# A Nanobody on a SnoaL-like Domain: Reading the Interface One Change at a Time

The surface our binder covered was a mixed one. Part of it was greasy, built from phenylalanines, leucines and valines on helices and strands. Among these sat charged and polar side chains: lysines, glutamates, an aspartate, an asparagine. A good partner had to satisfy both characters at once.

The target was a SnoaL-like domain-containing protein from Gammaproteobacteria, and the binder was a nanobody, a single antibody domain that makes contact mainly through three loops, CDR1 to CDR3. Both are numbered sequentially along the chains shown here.

Target sequence: MHKYQKLVAESFEVLFDANQSVDDVRPFFANNYTQWVDGKSLDYDGFFQHVVALKEVIATAHVEFIEFMVEGDTAADIHDVFVTKKNGETLHVRVIAFFTFENNQIASVREMTHLLEGNESDHDLGSRT

Starting nanobody: QVQLVESGGGLVQAGASLRLSCAASGSTFVTASGTMGWYRQAPGKQRELVAAINLDSDKTNYADSVKGRFTISRDRAKNMVYLQMNSLKPEDTAVYYCNFEVFFSFIAEVSWGQGTQVTVSS

Co-folded model of the target and the binder:
């Protein structure tokens, strides 16, 4: 596993662990961090407001990497996030993302997200309501 | 950020019904991936989930203590969520809070209303 994939994986483990603090997440991200997610841009401070909310909302999550490719200090991936919220709701989100790295920290993320549900075009025969 | 305004609380007798309303405004994320819910907090107790509804799927969750008595619903056009509370019991006495949550990957938001008091006398 490439060092950048390890860094991203560790950042997800700390990010989604309700027993680890917001401050435990900070070392994974560069001070000049920027992100773009589904058309919205944030800087470091904006992102960490969302980290506060993540710690409040998520009970557990795990990430499965489908693809992870590195060229220089840029990576691109496809990964799945499987979430149980504290309100009992479960979610499965597929993410396609690009990462840049500086000083062994995540310097930027650009991603598109897609909520994967049990809905099918043939009347939801394989899922539960 | 989403703003939430609750209404409909009050004092009622055991066995009565009450309907709470929550109006949501100011969010660009509400309609696609958000969940709205009701929580309650009695004095000296932790805030607990009462009911939630996913705004994309309309799937609902209920606390065991309210199943069969409470119904969460929503009006998509007005961005309103309702909690119909039937067969009220003294143990339902609490401040009821509306919340809105969104999550996708690196984005999460949570918003709370100021709460509305529900008091059920025996």
């Amino acid at each position: 596993m490439h060092k950048y994939q390890k860094l991203v994986a560790e950042s997800f483990e700390v990010l989604f662990d309700a027993n680890q603090s917001v401050d435990d997440v900070r070392p994974f991200f560069a001070n000049n961090y920027t992100q773009w997610v589904d058309g919205k841009s944030l800087d470091y401070d904006g992102f960490f407001q969302h980290v506060v909310a993540l710690k409040e909302v998520i009970a557990t999550a795990h990430v499965e990497f489908i693809e992870f490719m590195v060229e220089g200090d840029t990576a691109a991936d496809i990964h799945d996030v499987f979430v149980t919220k504290k309100n009992g709701e479960t979610l499965h989100v597929r993410v396609i993302a690009f990462f840049t790295f500086e000083n062994n920290q995540i310097a930027s993320v650009r991603e598109m997200t897609h909520l994967l549900e049990g809905n099918e075009s043939d009347h939801d025969l394989g899922s539960r309501t | 950020q989403v703003q939430l305004v609750e209404s409909g609380g009050g004092l009622v007798q055991a066995g009565a019904s009450l309907r709470l309303s929550c109006a949501a405004s100011g969010s660009t994320f509400v309609t696609a991936s958000g969940t709205m819910g009701w929580y309650r907090q009695a004095p000296g107790k932790q805030r607990e989930l009462v009911a939630a509804i996913n705004l994309d799927s309309d799937k609902t969750n209920y606390a065991d203590s309210v199943k069969g008595r409470f119904t969460i619903s929503r009006d998509r056009a007005k961005n309103m969520v309702y909690l119909q509370m039937n067969s009220l019991k003294p143990e339902d006495t609490a401040v009821y809070y509306c919340n809105f949550e969104v999550f996708f990957s690196f984005i999460a938001e949570v918003s709370w209303g100021q709460g509305t008091q529900v008091t059920v006398s025996s």

Everything that follows, structures and shifts in binding alike, was computed; nothing was measured at the bench.

In the starting model, CDR3 did most of the work. Binder F103 and F106 lay against the target's greasy residues, E101 and E109 paired with target lysines K85 and K40, and A108 hydrogen-bonded to H50 through its backbone. CDR1 and CDR2 reached the strand residue E89 through T35 and N54. This was our first parent. Each mutant was compared with the parent of its moment, and replaced it only if predicted to bind better.

## 1. A52L

The first change, A52L in CDR2, was predicted to diminish binding, so the parent stayed. The binder's A52 had only grazed target N87. Leucine packed against N87 properly, but framework residue L49 lost its own packing there, and W112 lost its hydrogen bond to target E56. Probably the bulkier side chain displaced neighbors, and a greasy group gained little from a polar asparagine.

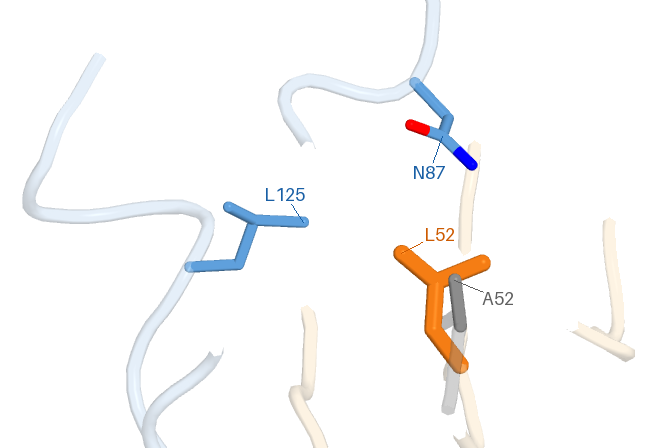
Close-up of A52L with target residues N87 and L125; the old side chain is gray, the new one orange and the target's residues blue. These views use one predicted model apiece and draw its polar contacts as dashes; a bond that most other predictions lack is treated as absent in the text.

## 2. F104W

Next came F104W, in CDR3. The modelled interaction got weaker, and the parent was kept. The binder's F104 had packed on target V37, D38 and T113. Tryptophan hydrogen-bonded to D38 and T113 and packed on T113 and L115, yet the whole pose shifted and the salt bridge from binder E109 to target K40 disappeared. The larger ring may have cost more nearby than it earned.

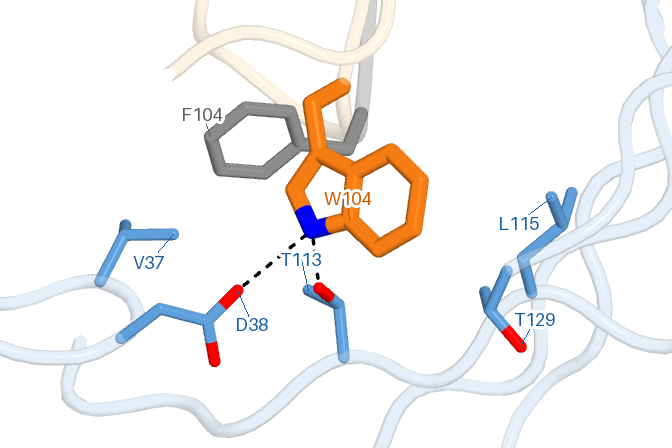
Close-up of F104W with target residues V37, D38, T113, L115 and T129.

## 3. S105T/V110L

Two CDR3 changes arrived together, S105T and V110L. The pair was predicted to be very harmful, and we went on with the same parent. In it, binder S105 hydrogen-bonded to target E111, while V110 packed on A53 and E56. The model could not place this mutant reliably, so its new contacts are unknown. Both changes added bulk, which may have fitted poorly, but nothing here separates one from the other.

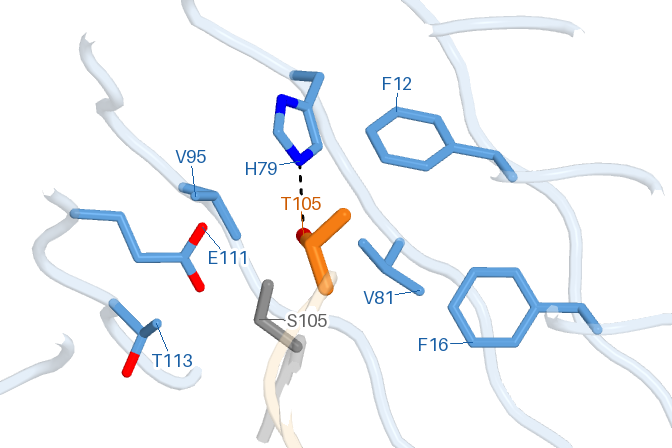
Close-up of S105T with target residues F12, F16, H79, V81, V95, E111 and T113.

## 4. T35K

At T35 in CDR1, lysine replaced threonine: T35K. Predicted binding dropped sharply, and the parent was unchanged. The binder's T35 had hydrogen-bonded to target E89. A positive lysine might seem a natural partner for that glutamate, but target K85 is also close to this site, and repulsion from it, along with the extra length, is a plausible cost. The mutant had no trustworthy pose to check this against.

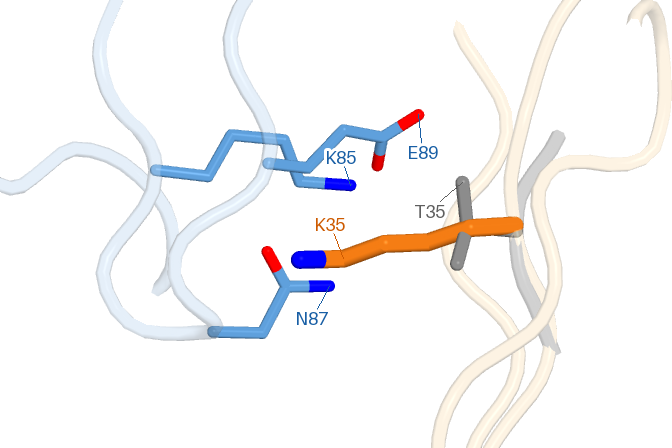
Close-up of T35K, laid onto the earlier design's pose, with target residues K85, N87 and E89.

## 5. F106G

The fifth mutant, F106G, stripped a CDR3 side chain down to hydrogen. The change was predicted to be harmful, and the parent held its place. The binder's F106 had packed on target F12, L15, F47 and V109, a thoroughly greasy group. Glycine merely brushed Q35, F47 and H50. The pose shifted, and binder F103 let go of F16. Losing a large hydrophobic surface is the likely reason.

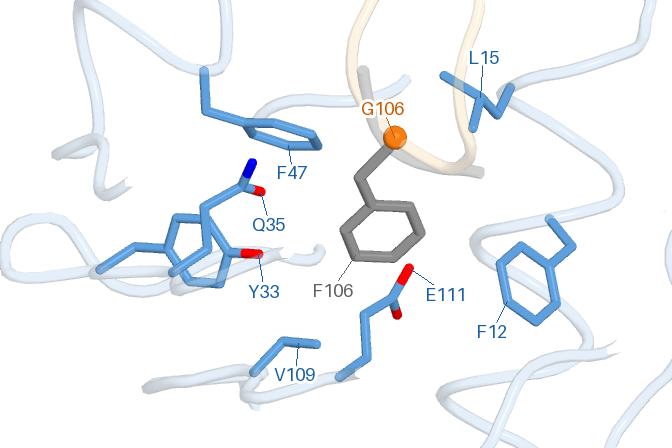
Close-up of F106G with target residues F12, L15, Y33, Q35, F47, V109 and E111.

## 6. V110I

V110I added a single carbon near the end of CDR3. Even so, it was predicted to diminish binding, and we kept the parent. Where the binder's V110 had packed on target A53 and E56, isoleucine packed on A53 and V57. Meanwhile W112 lost its hydrogen bond to E56. The swap of one greasy contact for another perhaps did not repay that polar loss.

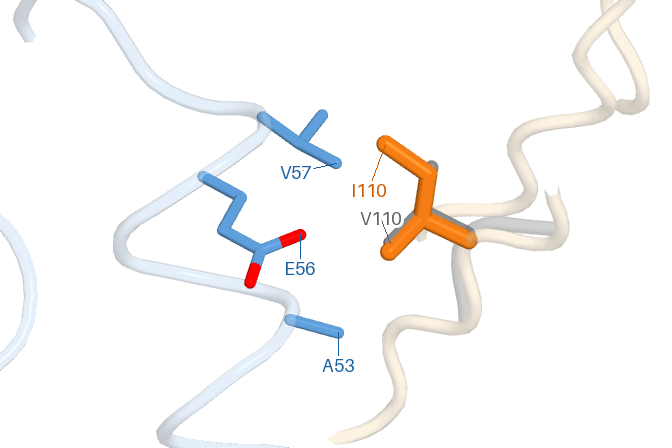
Close-up of V110I with target residues A53, E56 and V57.

## 7. F104Y/A108I

Here two CDR3 positions changed at once, F104Y and A108I. The modelled interaction got much weaker, leaving the parent as it was. The binder's F104 had packed on V37, D38 and T113; A108 had hydrogen-bonded through its backbone to target H50 and nestled against A53 and L54. No dependable pose emerged. Isoleucine is far larger than alanine and may have been too big for that close fit, though the pair cannot be untangled.

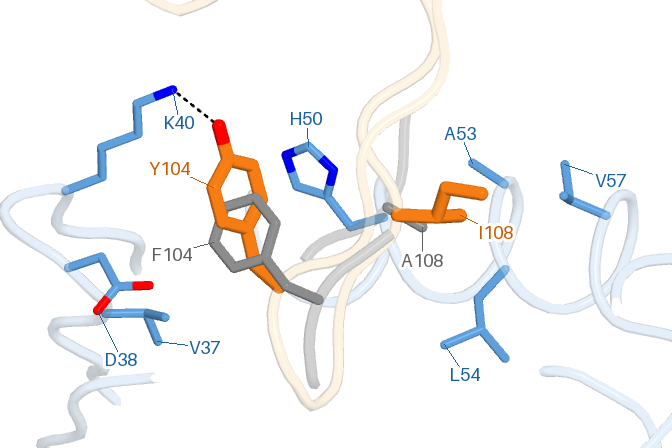
Close-up of A108I and F104Y with target residues V37, D38, K40, H50, A53, L54 and V57.

## 8. D56G

D56G removed a negative charge from CDR2. It was predicted to be severely harmful, and the parent survived again. That is a surprise on paper: the binder's D56 sat near target E117, another negative residue, so losing it should have eased a repulsion. The contacts don't explain the result, and the mutant's own pose was too uncertain to help.

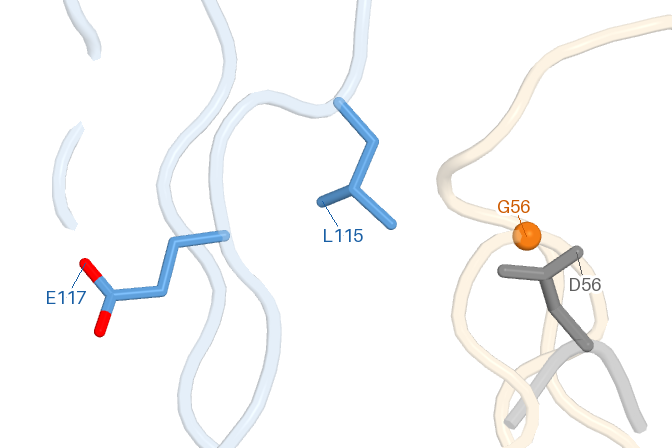
Close-up of D56G with target residues L115 and E117.

## 9. S33N/T35S

Two CDR1 changes came as a pair, S33N and T35S. Together they were predicted to boost binding, and this mutant became the new parent. The binder's S33 had no steady contact; N33 just skimmed target L115. T35 had hydrogen-bonded to E89 alone, whereas S35 hydrogen-bonded to K85, N87 and E89. A52 now packed on N87, N61 on G88 and F106 on Q35, while F29 lost its packing on K40. A small hydroxyl side chain seems to suit this polar patch, but the gain belongs to the pair.

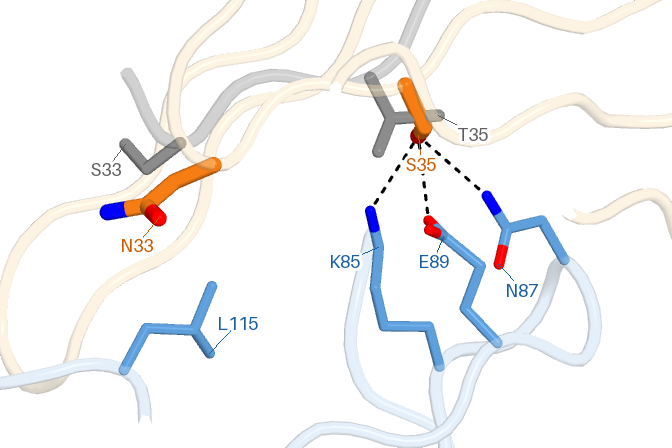
Close-up of T35S and S33N with target residues K85, N87, E89 and L115.

## 10. A52H

On the new parent, CDR2 position 52 changed again, this time to histidine: A52H. The modelled interaction got weaker, so the ninth mutant remained the parent. Histidine's side chain hydrogen-bonded to the backbone of target N87 and packed on N87 and E89, where A52 had only packed on N87. But the pose shifted, S35 lost its hydrogen bond to K85, and N61 lost G88. As with leucine, added bulk probably disturbed its neighbors.

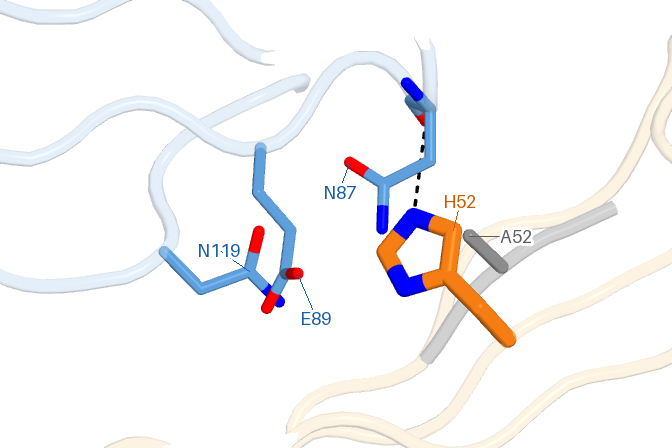
Close-up of A52H with target residues N87, E89 and N119.

## 11. S35N

S35N swapped the new CDR1 serine for asparagine. It was predicted to be strongly harmful, and the parent did not move. The binder's S35 had been hydrogen-bonding to K85, N87 and E89. Asparagine can hydrogen-bond too, so polarity alone was not enough; its larger size is a reasonable suspect. With no confident placement for the mutant, that stays a guess.

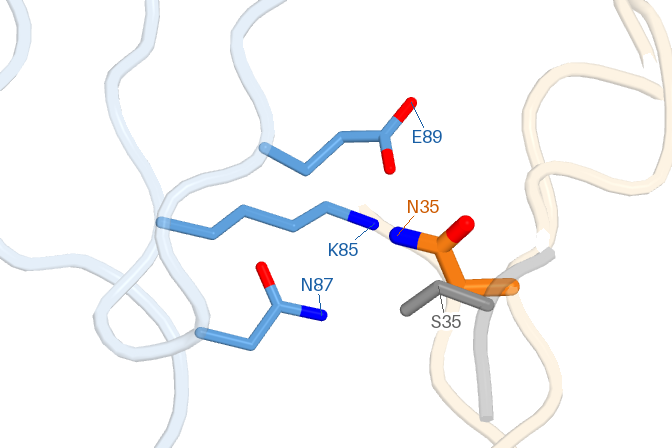
Close-up of S35N with target residues K85, N87 and E89.

## 12. F104R

Position 104 in CDR3 came up once more, now as F104R. This change was predicted to be helpful, and the mutant took over as parent. In the previous parent, the binder's F104 had done little more than touch target V37, D38 and T113. Arginine formed a salt bridge with D38, and F103 also picked up packing on V93. Opposite charges attract, which likely explains the gain: here the target offered an acid, and a positive side chain answered it.

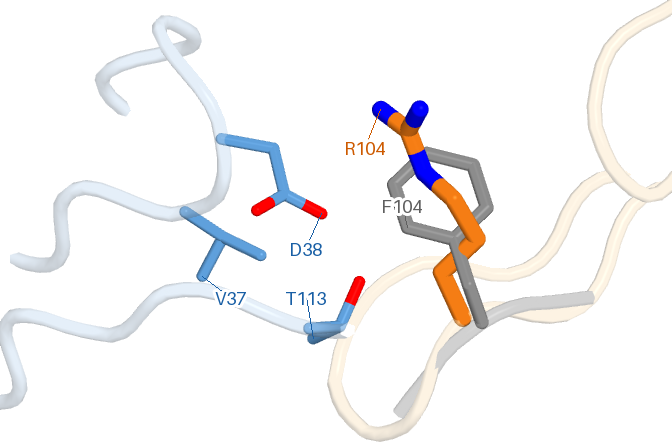
Close-up of F104R with target residues V37, D38 and T113.

## 13. N61D/E101Q

N61D in CDR2 was combined with E101Q in CDR3. Predicted binding fell steeply, and the parent stayed. The binder's E101 had packed on V57 and K85 and formed a salt bridge with K85; glutamine kept the V57 packing but had only a hydrogen bond to K85. D61 grazed N87, where N61 had packed on G88, and A52 lost N87. Losing the charge opposite K85 probably hurt, though N61D may share the blame.

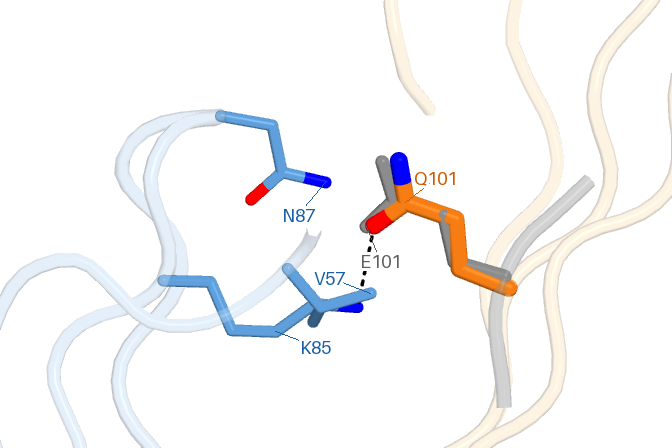
Close-up of E101Q with target residues V57, K85 and N87.

## 14. K59T/F106N

K59T in CDR2 came with F106N in CDR3. The pair was predicted to be practically neutral, so the parent was retained. On paper the losses looked heavy. The binder's K59 gave up its salt bridge with target D122, and T59 only brushed N119. F106 had packed on F12, L15, F29, F47 and V109; N106 packed on F47 alone and hydrogen-bonded to Q35. The E109 salt bridge with K40 went too. The contacts don't account for so even a result.

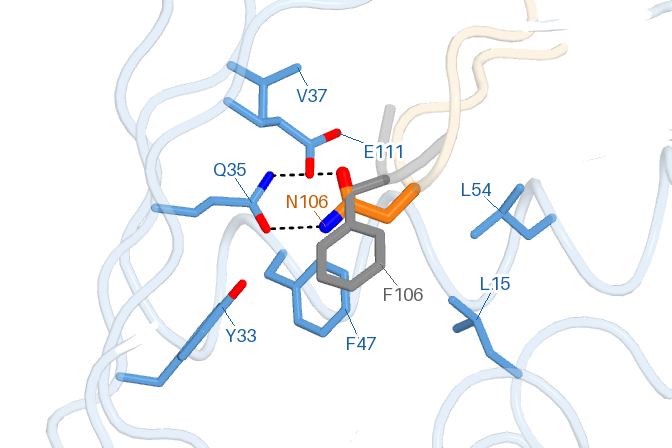
Close-up of F106N with target residues L15, Y33, Q35, V37, F47, L54 and E111.

## 15. E101F

At E101 a greasy ring replaced the acid: E101F. The change was predicted to be badly harmful, and the parent was untouched. The binder's E101 had packed on V57 and K85 and held K85 in a salt bridge. Phenylalanine might have liked V57, but it carries no charge to offer a lysine, and that is the likeliest cost. The mutant's pose was not reliable enough to show more.

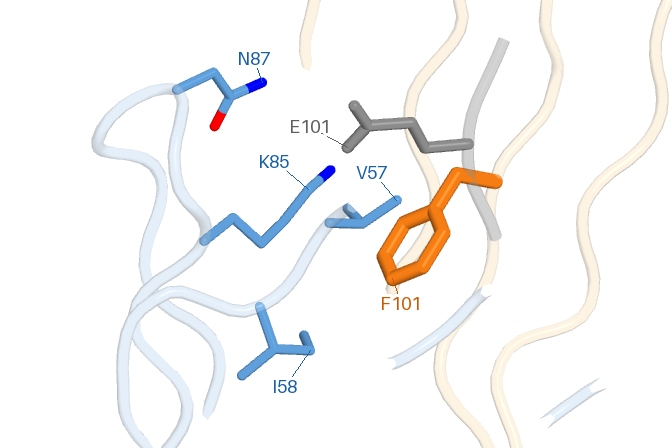
Close-up of E101F with target residues V57, I58, K85 and N87.

## 16. A108R

The last change, A108R, put a long, charged side chain into CDR3. It was predicted to diminish binding greatly, and the parent stood. The binder's A108 had packed on A53 and L54 while its backbone hydrogen-bonded to H50. Arginine probably brought too much bulk and charge to a snug, greasy spot, although the model gave no firm pose.

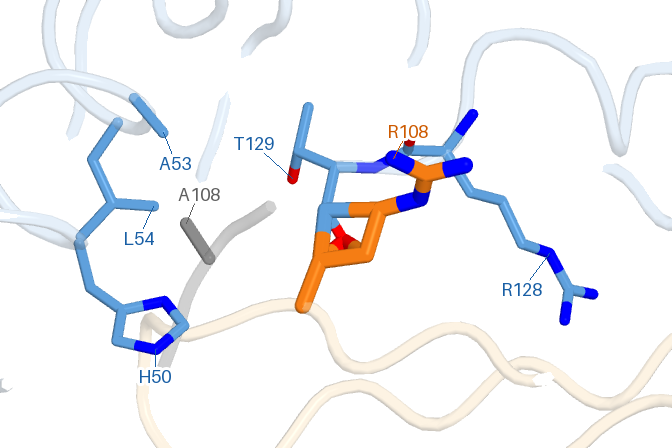
Close-up of A108R with target residues H50, A53, L54, R128 and T129.

## The design we ended with

The best design was the twelfth mutant, carrying S33N, T35S and F104R. Its predicted binding was far stronger than the starting nanobody's, and its modelled interface was confident.

Final nanobody: QVQLVESGGGLVQAGASLRLSCAASGSTFVTANGSMGWYRQAPGKQRELVAAINLDSDKTNYADSVKGRFTISRDRAKNMVYLQMNSLKPEDTAVYYCNFEVFRSFIAEVSWGQGTQVTVSS

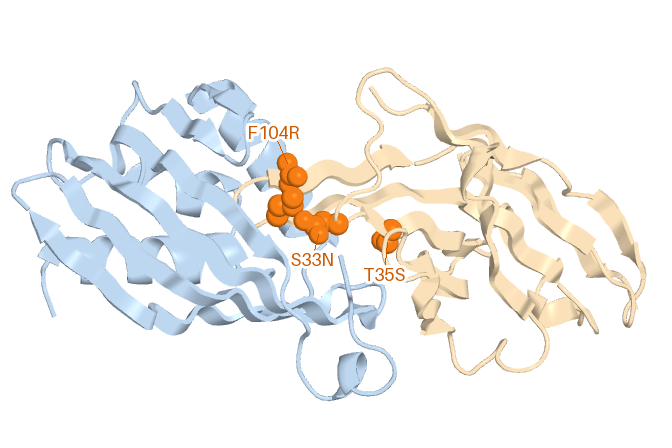
The whole final complex, with the target pale blue, the binder pale orange and the side chains that differ from the start shown as orange spheres.

## What this target wants from a binder

The predictions favor matching each side chain to its patch. Near target K85, position 101 favored a negative glutamate; near D38, position 104 favored a positive arginine over phenylalanine or tryptophan. Position 35, facing K85, N87 and E89, favored a small hydroxyl residue, with serine seen only alongside S33N, and both lysine and asparagine fared badly.

F103 supplied greasy packing throughout but was never changed. F106 beat glycine, yet asparagine was tolerated alongside K59T, so the need for an aromatic there is less certain. Alanine looked best at 52 and 108, where every larger replacement did worse, though A108I was tested only in a pair. Valine at 110 also looked preferable to bulkier relatives, with the leucine evidence likewise shared. D56 seemed worth keeping, for reasons the contacts don't reveal.

What to avoid, then, is bulk in tight places, and the loss of a charge that already has its partner. A new contact did not guarantee a better prediction: several mutants gained one and still fell behind because of what shifted around it.